The binder covers a largely helical face of a DUF1652 domain-containing protein from Pseudomonas arsenicoxydans. This surface combines nonpolar side chains with charged and polar ones, and takes in the start of the chain and a nearby loop.

Target sequence: MFLSALELRNIVESSFLPRRCQCTLSPDLSMTVKVYADGATDHLDLVVSGINAKQLNGCREINDLIAGLRFDLEHRSAIQTLHPDRKAL

Starting design, an 85-residue minibinder: SPPSGFYNLDVNMVRAFIKLGYVRALRGFLEEILEAVDRPNGRVRVYDGDKVIAVNPDDEEGKEPVRRILERLLEEVEEAEEEQQ

Predicted complex (target, then binder):
Amino acid sequence: MFLSALELRNIVESSFLPRRCQCTLSPDLSMTVKVYADGATDHLDLVVSGINAKQLNGCREINDLIAGLRFDLEHRSAIQTLHPDRKAL
Amino acid sequence: SPPSGFYNLDVNMVRAFIKLGYVRALRGFLEEILEAVDRPNGRVRVYDGDKVIAVNPDDEEGKEPVRRILERLLEEVEEAEEEQQ
């Protein structure tokens, strides 16, 4: 299964709807994902950069990426009043 | 294959693949997760937007909701495959 850079970006961004999500992909296939807070604000809830997109060739790999981002987003939001115990990228 | 029988599933991601017409590999992926729901040691976590539903070895309450989600997504895959025929 081959995905274009545009298709990969669209899958990642649409996975987070209705949250605004910006996915950028550099020519060396390094990916950055920004997930914004709900509402009409520019506050970021999550920024992950340095993602190696070279191996994001199918639904399994992309699902694992998105699930990891959701875990980070969940724990960032759910535990902000507690001490963090996991690193977010 | 996931280590230790643990599966994640993102509903929005699956639907994005369906919309792009990338459905064949998706069927096998969804069927594998559905089988994991029925395993005694199966662990499945489903994201549907901000909602999270989990199946754990000690908690069977998530099995029916997760099964329903997977069955619905498989129906959507089947419909998309028929349109490609």
């Amino acid at each position: 299964m081959f995905l274009s850079a545009l298709e990969l970006r669209n899958i990642v961004e649409s996975s987070f709807l209705p949250r605004r999500c910006q996915c950028t992909l550099s020519p060396d296939l390094s990916m950055t994902v920004k997930v914004y807070a709900d509402g009409a604000t520019d506050h970021l809830d999550l920024v992950v950069s340095g993602i190696n997109a070279k191996q994001l060739n199918g639904c399994r790999e992309i699902n694992d990426l998105i699930a990891g981002l959701r875990f980070d987003l969940e724990h960032r939001s759910a535990i902000q009043t507690l001490h963090p115990d996991r690193k977010a990228l | 294959s996931p280590p230790s029988g643990f599966y994640n599933l993102d509903v929005n991601m699956v639907r994005a693949f369906i919309k792009l017409g990338y459905v064949r590999a998706l069927r096998g992926f969804l069927e594998e997760i559905l089988e994991a729901v029925d395993r005694p040691n199966g662990r499945v976590r489903v994201y549907d937007g901000d909602k999270v539903i989990a199946v754990n070895p000690d908690d069977e309450e998530g099995k029916e909701p997760v099964r329903r989600i997977l069955e619905r997504l498989l129906e959507e895959v089947e419909e998309a495959e028929e349109e490609q025929q």

Nothing here comes from an assay: the structures and all effects on binding are a model's predictions. Each mutant is made from the best design so far, called the incumbent, and compared with it. All mutations are in the binder.

Phe17, in the binder's first helix, rests against the target's Met1, Ile11, Cys59 and Ile62. Does predicted binding rise after Phe17His?

Prediction: No, it stays flat. Histidine loses touch with Met1 but still meets the other residues. Its flat ring, though smaller and more polar, seems to cover enough of this nonpolar patch. The starting design remains the incumbent.

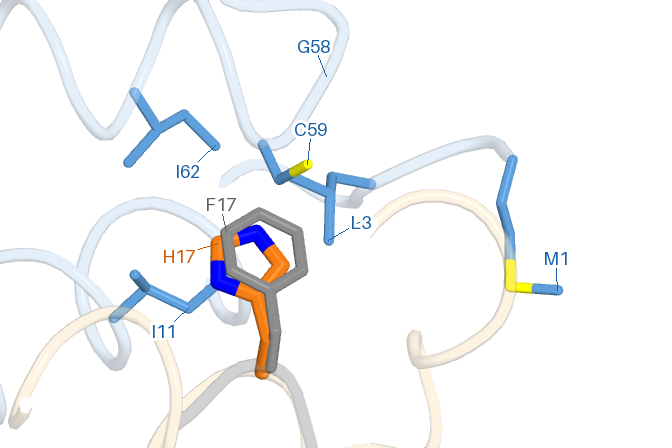
Phe17His near the target's Met1, Ile11, Cys59 and Ile62, with the old side chain gray, the new one orange and target residues blue. In every panel, a dashed line is a polar contact in that particular model; the text counts only contacts that most of the models share.

Tyr47, on the binder's second strand, lies against the target's Ala67 and Arg70. Following Tyr47Arg, how does the mutant compare with the incumbent?

Prediction: It binds comparably. Arginine keeps contact with Arg70 and forms a salt bridge to the target's Glu74, but leaves Ala67, while the binder's Asp10 stops packing against Arg70. The new charge pair may simply offset the lost packing. Tyr47 stays.

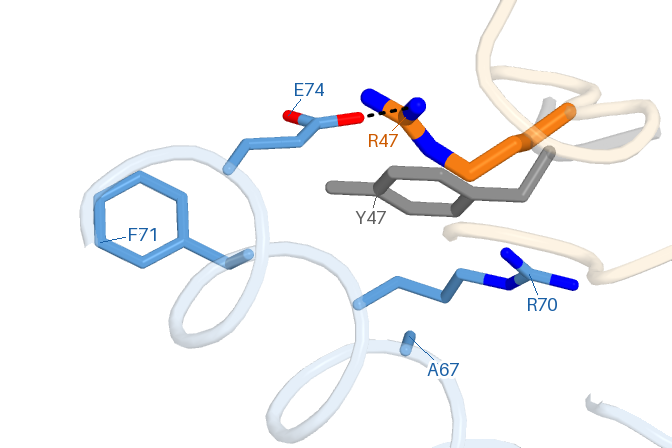
Tyr47Arg with the target's Ala67, Arg70 and Glu74.

Met13, in the first helix, presses against the target's Asn63 and Ile66. Up, down or flat: where does Met13Lys send predicted binding?

Prediction: Sharply down. The model finds no reliable bound arrangement, so there are no new contacts to read. A likely cause is that lysine brings a charge into the middle of the interface, where it would shed water without gaining an acidic partner. The mutation is discarded.

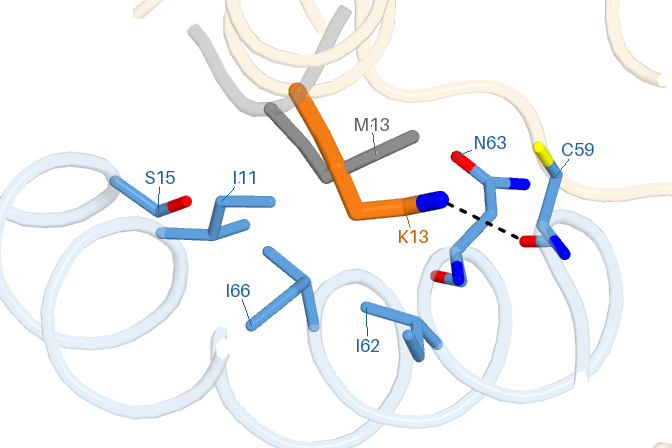
Met13Lys with the target's Ile11, Ile62, Asn63 and Ile66.

Phe29, in the second helix, covers the target's Cys59, Arg60 and Asn63. Is modelled binding better after Phe29Ile, or not?

Prediction: Not better; about the same. Isoleucine reaches Cys59 and Arg60 but not Asn63, and the binder's Ala25 now meets Cys59. The binder's Asp10 loses its backbone hydrogen bond to Asn63 and its packing on Arg70, and Tyr47 comes away from Ala67. These contacts do not explain why so little changes, but the ring appears dispensable. Phe29 stays.

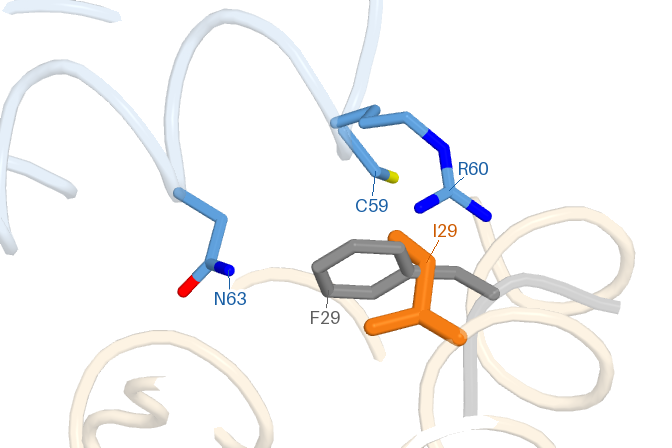
Phe29Ile with the target's Cys59, Arg60 and Asn63.

The incumbent still has Met13 against the target's Asn63 and Ile66. Does predicted binding rise after Met13Leu?

Prediction: No, it holds level. Leucine settles against Cys59, Ile62 and Asn63, and the binder's Phe17 picks up the target's Gly58, while packing of Asp10 on Arg70 and of Tyr47 on Ala67 is lost. An uncharged side chain of similar bulk seems to be an even trade, so the incumbent stands.

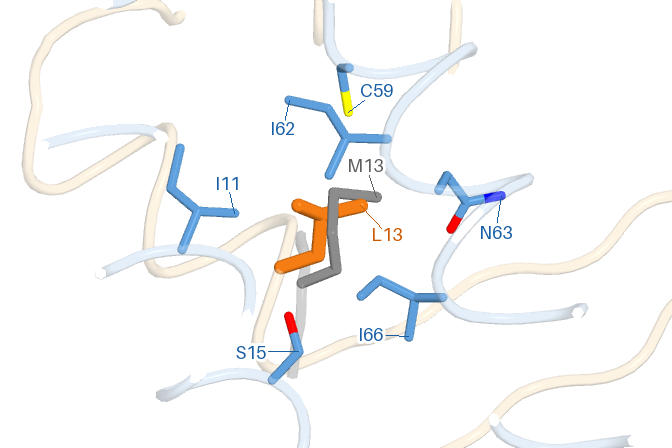
Met13Leu with the target's Cys59, Ile62, Asn63 and Ile66.

Tyr22, in the loop between the first and second helices, touches the target's Met1 and Leu3 and hydrogen-bonds to Glu7 and the backbone of Phe2. How does Tyr22Lys compare with the incumbent?

Prediction: It binds better. Lysine preserves the contacts with Met1, Leu3 and Phe2 and makes a salt bridge with Glu7, although the binder's Asp10 loses its packing on Arg70. The gain probably arises because lysine's carbon chain can do the ring's packing while its charged tip complements the glutamate. This mutant becomes the incumbent.

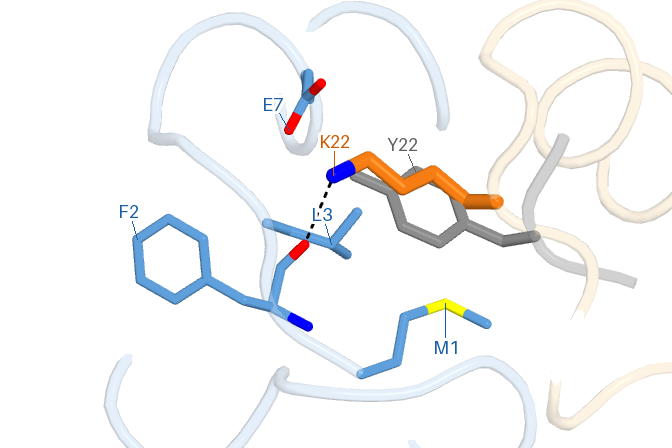
Tyr22Lys with the target's Met1, Phe2, Leu3 and Glu7.

Leu20, in the first helix, leans on the target's Glu7 and Ile11. Does Leu20His move predicted binding up, move it down or leave it flat?

Prediction: Down. Histidine keeps Ile11 but trades Glu7 for Asn10, and the binder's Phe17 loses a contact it had with the target's Leu3. A polar ring may fit this edge of the nonpolar patch less snugly than leucine does. Leu20 is retained.

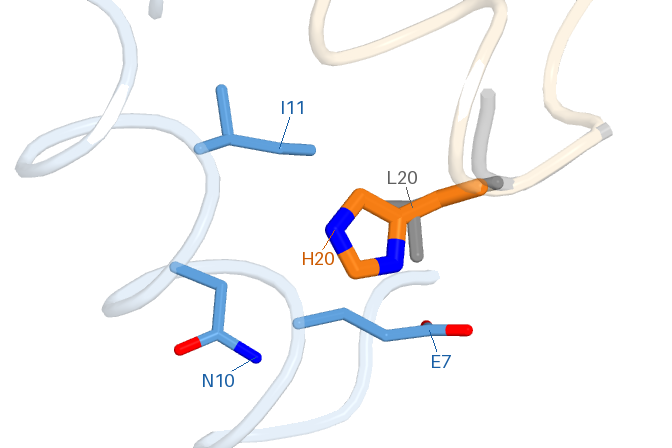
Leu20His with the target's Glu7, Asn10 and Ile11.

In the Lys22 incumbent, Met13 touches the target's Ile62, Asn63 and Ile66. Is modelled binding better after Met13Ala, or not?

Prediction: Better, yes. Alanine only grazes Ile11, Ser15, Asn63 and Ile66, but contacts shift around it. The backbone of the binder's Phe6 hydrogen-bonds to the target's Arg60, Tyr7 packs against that arginine, and Asn8 exchanges its backbone bond to Asn63 for a hydrogen bond to Asp64. The binder's Glu32 loses its salt bridge to Arg60, and Phe17 leaves Leu3. Removing bulk plausibly lets the binder seat its first strand more favorably. The incumbent now carries Met13Ala/Tyr22Lys.

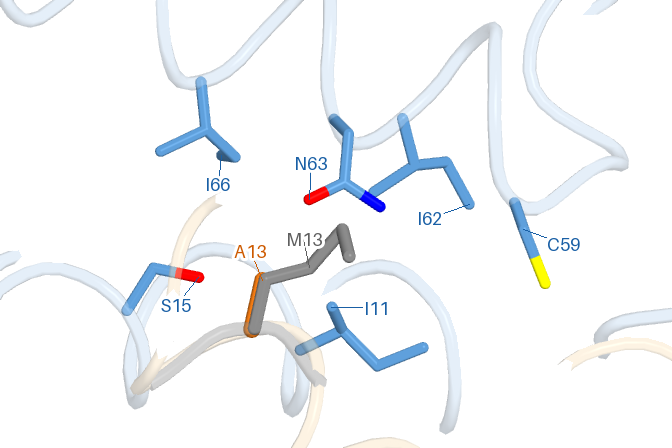
Met13Ala with the target's Ile11, Ser15, Asn63 and Ile66.

Leu9, on the first strand, only brushes the target's Asn63. Does predicted binding rise after Leu9Val?

Prediction: No, it stays flat. Valine makes the same faint contact, which suggests that this side chain contributes little to the interface. The backbone bond from the binder's Phe6 to Arg60 disappears at no evident cost. Leu9 stays.

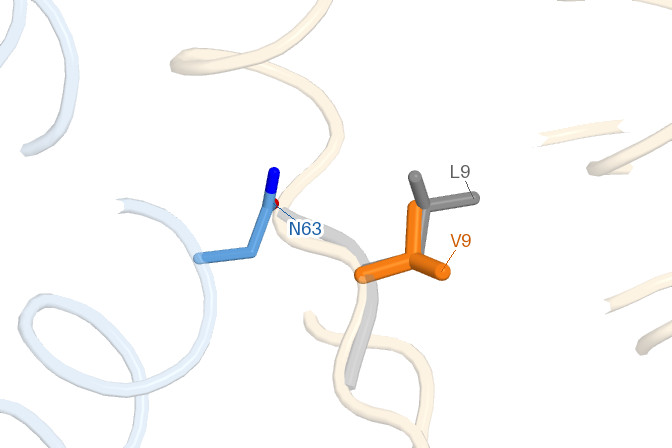
Leu9Val with the target's Asn63.

Leu26, in the second helix, sits against the target's Cys59. Following Leu26Ile, how does the mutant compare with the incumbent?

Prediction: It binds comparably. Isoleucine also meets Cys59, and with equal size and similar nonpolar character it presumably does the same job. The incumbent is unchanged.

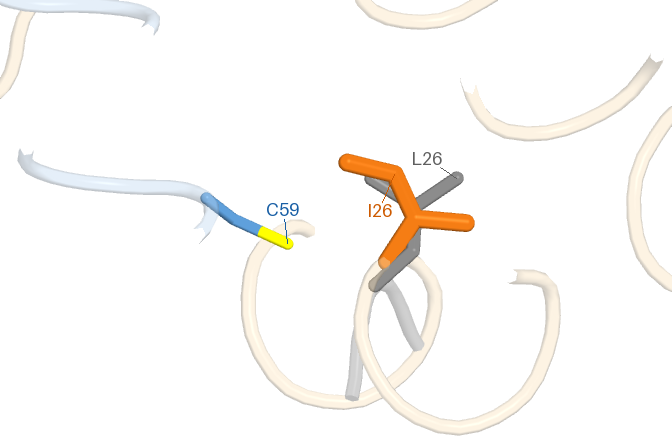
Leu26Ile with the target's Cys59.

Asn41, in a binder loop, has no lasting contact with the target. Up, down or flat: what does Asn41Glu do to predicted binding?

Prediction: Flat. Glutamate finds no regular partner either, so its charge is probably too remote to matter. The mutation is not kept.

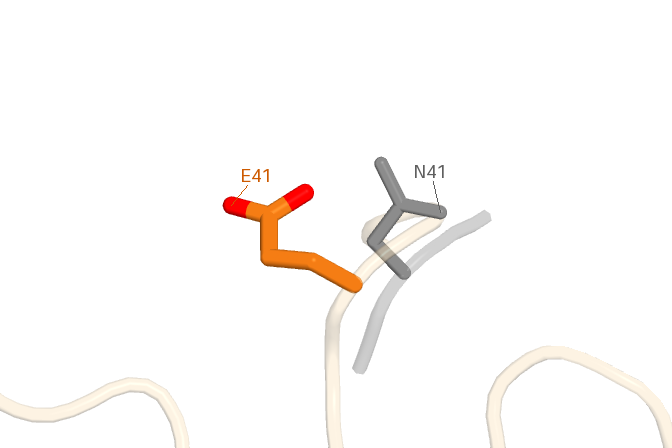
Asn41Glu, with no target residue near enough to be drawn.

Asn8, on the first strand, hydrogen-bonds to the target's Asp64 and lies against Ala67. Is modelled binding better after Asn8Ser, or not?

Prediction: No, it is worse. Serine gives up both contacts and makes a backbone bond to Asn63 instead. The binder's Phe6 and Tyr7 release Arg60, and Asn12 loses its bond to the backbone of the target's Leu17. The binder's Glu32 regains its salt bridge to Arg60, and Phe17 and Lys22 pack against Phe2, but these do not compensate. Serine may be too short to reach Asp64 and hold the strand in place. Asn8 is retained.

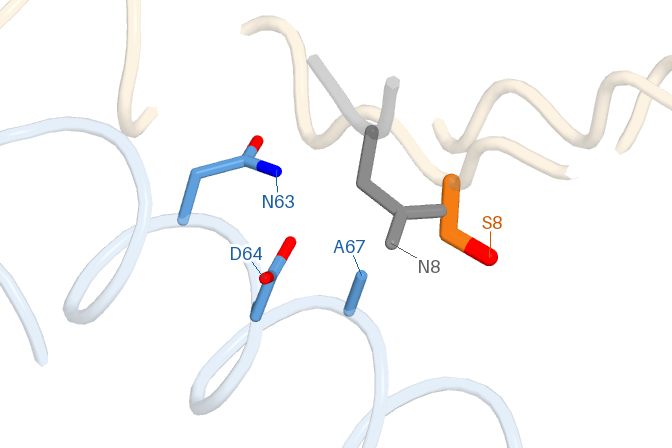
Asn8Ser with the target's Asn63, Asp64 and Ala67.

Ala25, in the second helix, touches the target's Met1. Does predicted binding rise after Ala25Glu?

Prediction: No, it holds level. Glutamate keeps Met1, reaches Cys59 and hydrogen-bonds to that cysteine's backbone. The cost of partly withdrawing a carboxylate from water may cancel what the added contacts offer. Ala25 stays.

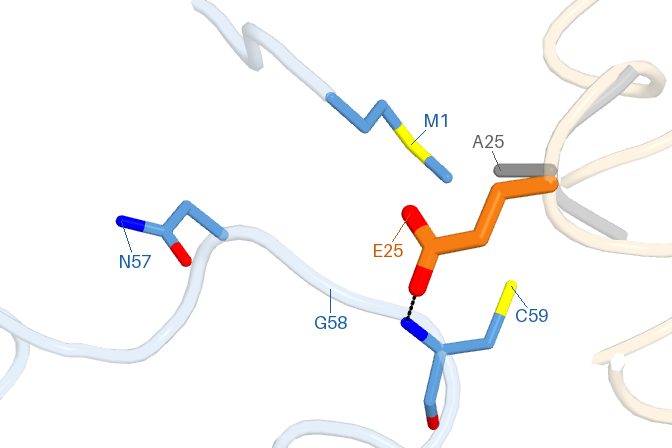
Ala25Glu with the target's Met1, Gly58 and Cys59.

Phe6, in the loop before the first strand, hydrogen-bonds through its backbone to the target's Arg60. How does Phe6Leu compare with the incumbent?

Prediction: It binds about as well. Leucine has only a glancing contact with Arg60, and the hydrogen bond is gone. As with Leu9Val, that bond seems to count for little by itself. The incumbent stands.

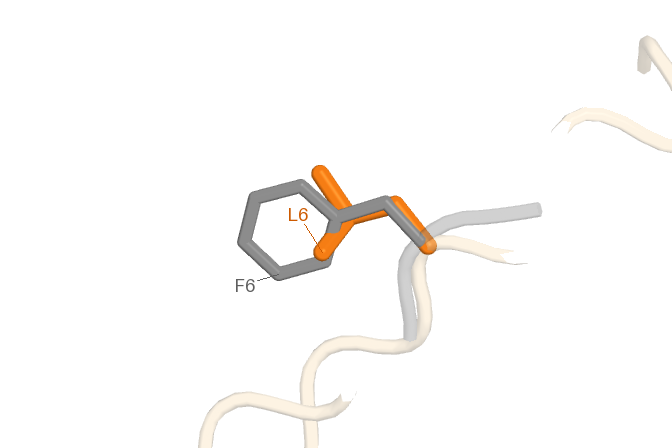
Phe6Leu, with no target residue close enough to be shown.

Asp10, on the first strand, forms a salt bridge with the target's Arg70, rests against Ile66 and makes a backbone hydrogen bond to Asn63. Does Asp10Leu send predicted binding up, send it down or leave it flat?

Prediction: Far down. The model can no longer place the binder with confidence. Leucine could in principle supply the backbone bond and the packing, but it cannot pair with arginine, so the missing charge is the likeliest cause. Asp10 is retained.

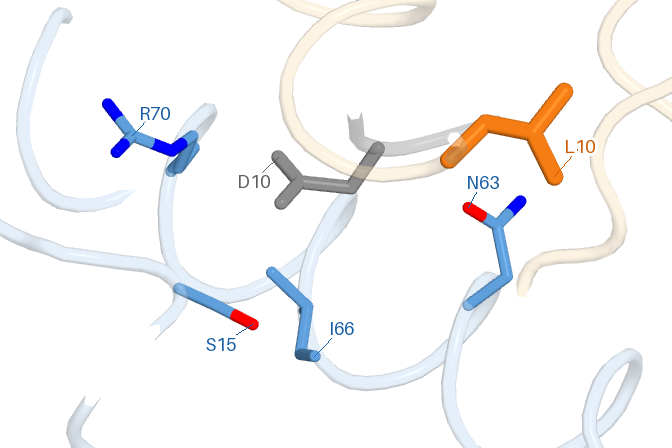
Asp10Leu with the target's Asn63, Ile66 and Arg70.

Gly49, in the loop after the second strand, hydrogen-bonds through its backbone to the target's Arg70. Is modelled binding better after Gly49Glu, or not?

Prediction: Not better; essentially unchanged. The backbone bond survives, but glutamate forms no salt bridge. Being near an arginine is apparently not enough for an acid to help. Gly49 stays.

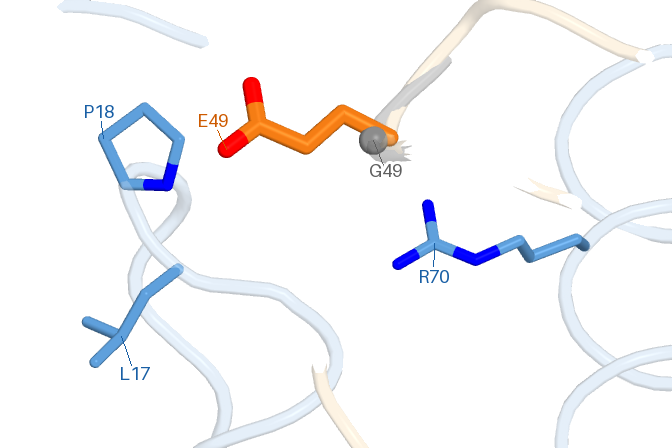
Gly49Glu with the target's Leu17, Pro18 and Arg70.

Ala13, in the first helix, lightly touches the target's Ile11, Ser15, Asn63 and Ile66. Does predicted binding rise after Ala13Val?

Prediction: No, it falls. Valine packs against Ile62, Asn63 and Ile66, and the binder's Phe17 returns to Leu3, much as with methionine just before Met13Ala. Despite the fuller contact, extra bulk here may keep the binder from its preferred seating, and valine is also less suited to a helix than alanine. Ala13 is retained.

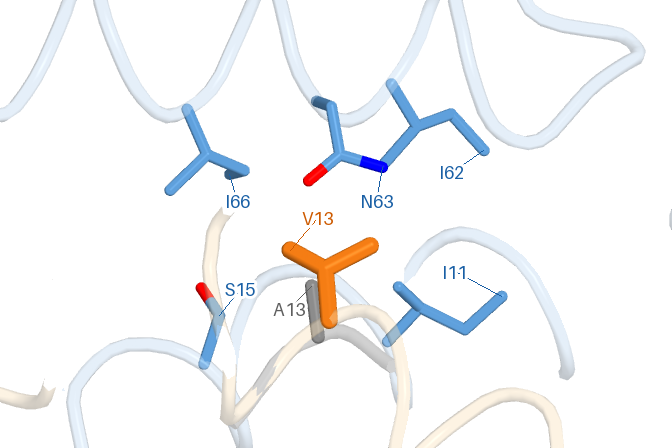
Ala13Val with the target's Ile62, Asn63 and Ile66.

The best design overall is Met13Ala/Tyr22Lys. It is predicted to bind far better than the starting design, and its interface is modelled with confidence.

Final sequence: SPPSGFYNLDVNAVRAFIKLGKVRALRGFLEEILEAVDRPNGRVRVYDGDKVIAVNPDDEEGKEPVRRILERLLEEVEEAEEEQQ

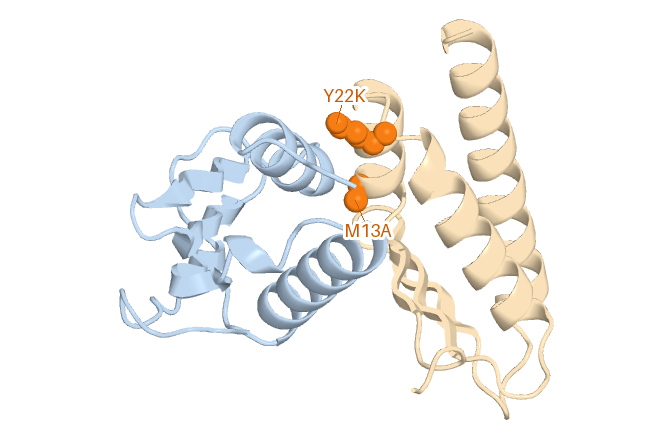
The whole final complex, with the target pale blue, the binder pale orange and the changed side chains, Ala13 and Lys22, as orange spheres.

For this target, the predictions favor a binder with matched charges on either side of a snug, uncharged center. Binder position 10 is best kept as aspartate, facing the target's Arg70, and position 22 as lysine, which pairs with Glu7 while lying along Met1 and Leu3. Between them, position 13 does best with the small side chain of alanine. Position 20 favors leucine against the target's Ile11, and position 8 favors asparagine, which can reach Asp64.

The rest of the packing is more forgiving in the models: phenylalanine or histidine at binder position 17, leucine or isoleucine at 26, and phenylalanine or isoleucine at 29 all serve around the target's Cys59. The predictions weigh most heavily against lysine at 13 and leucine at 10, and also against valine in place of Ala13, histidine at 20 and serine at 8. Charges added at 25, 41, 47 or 49 bring no predicted gain, even when they make new contacts.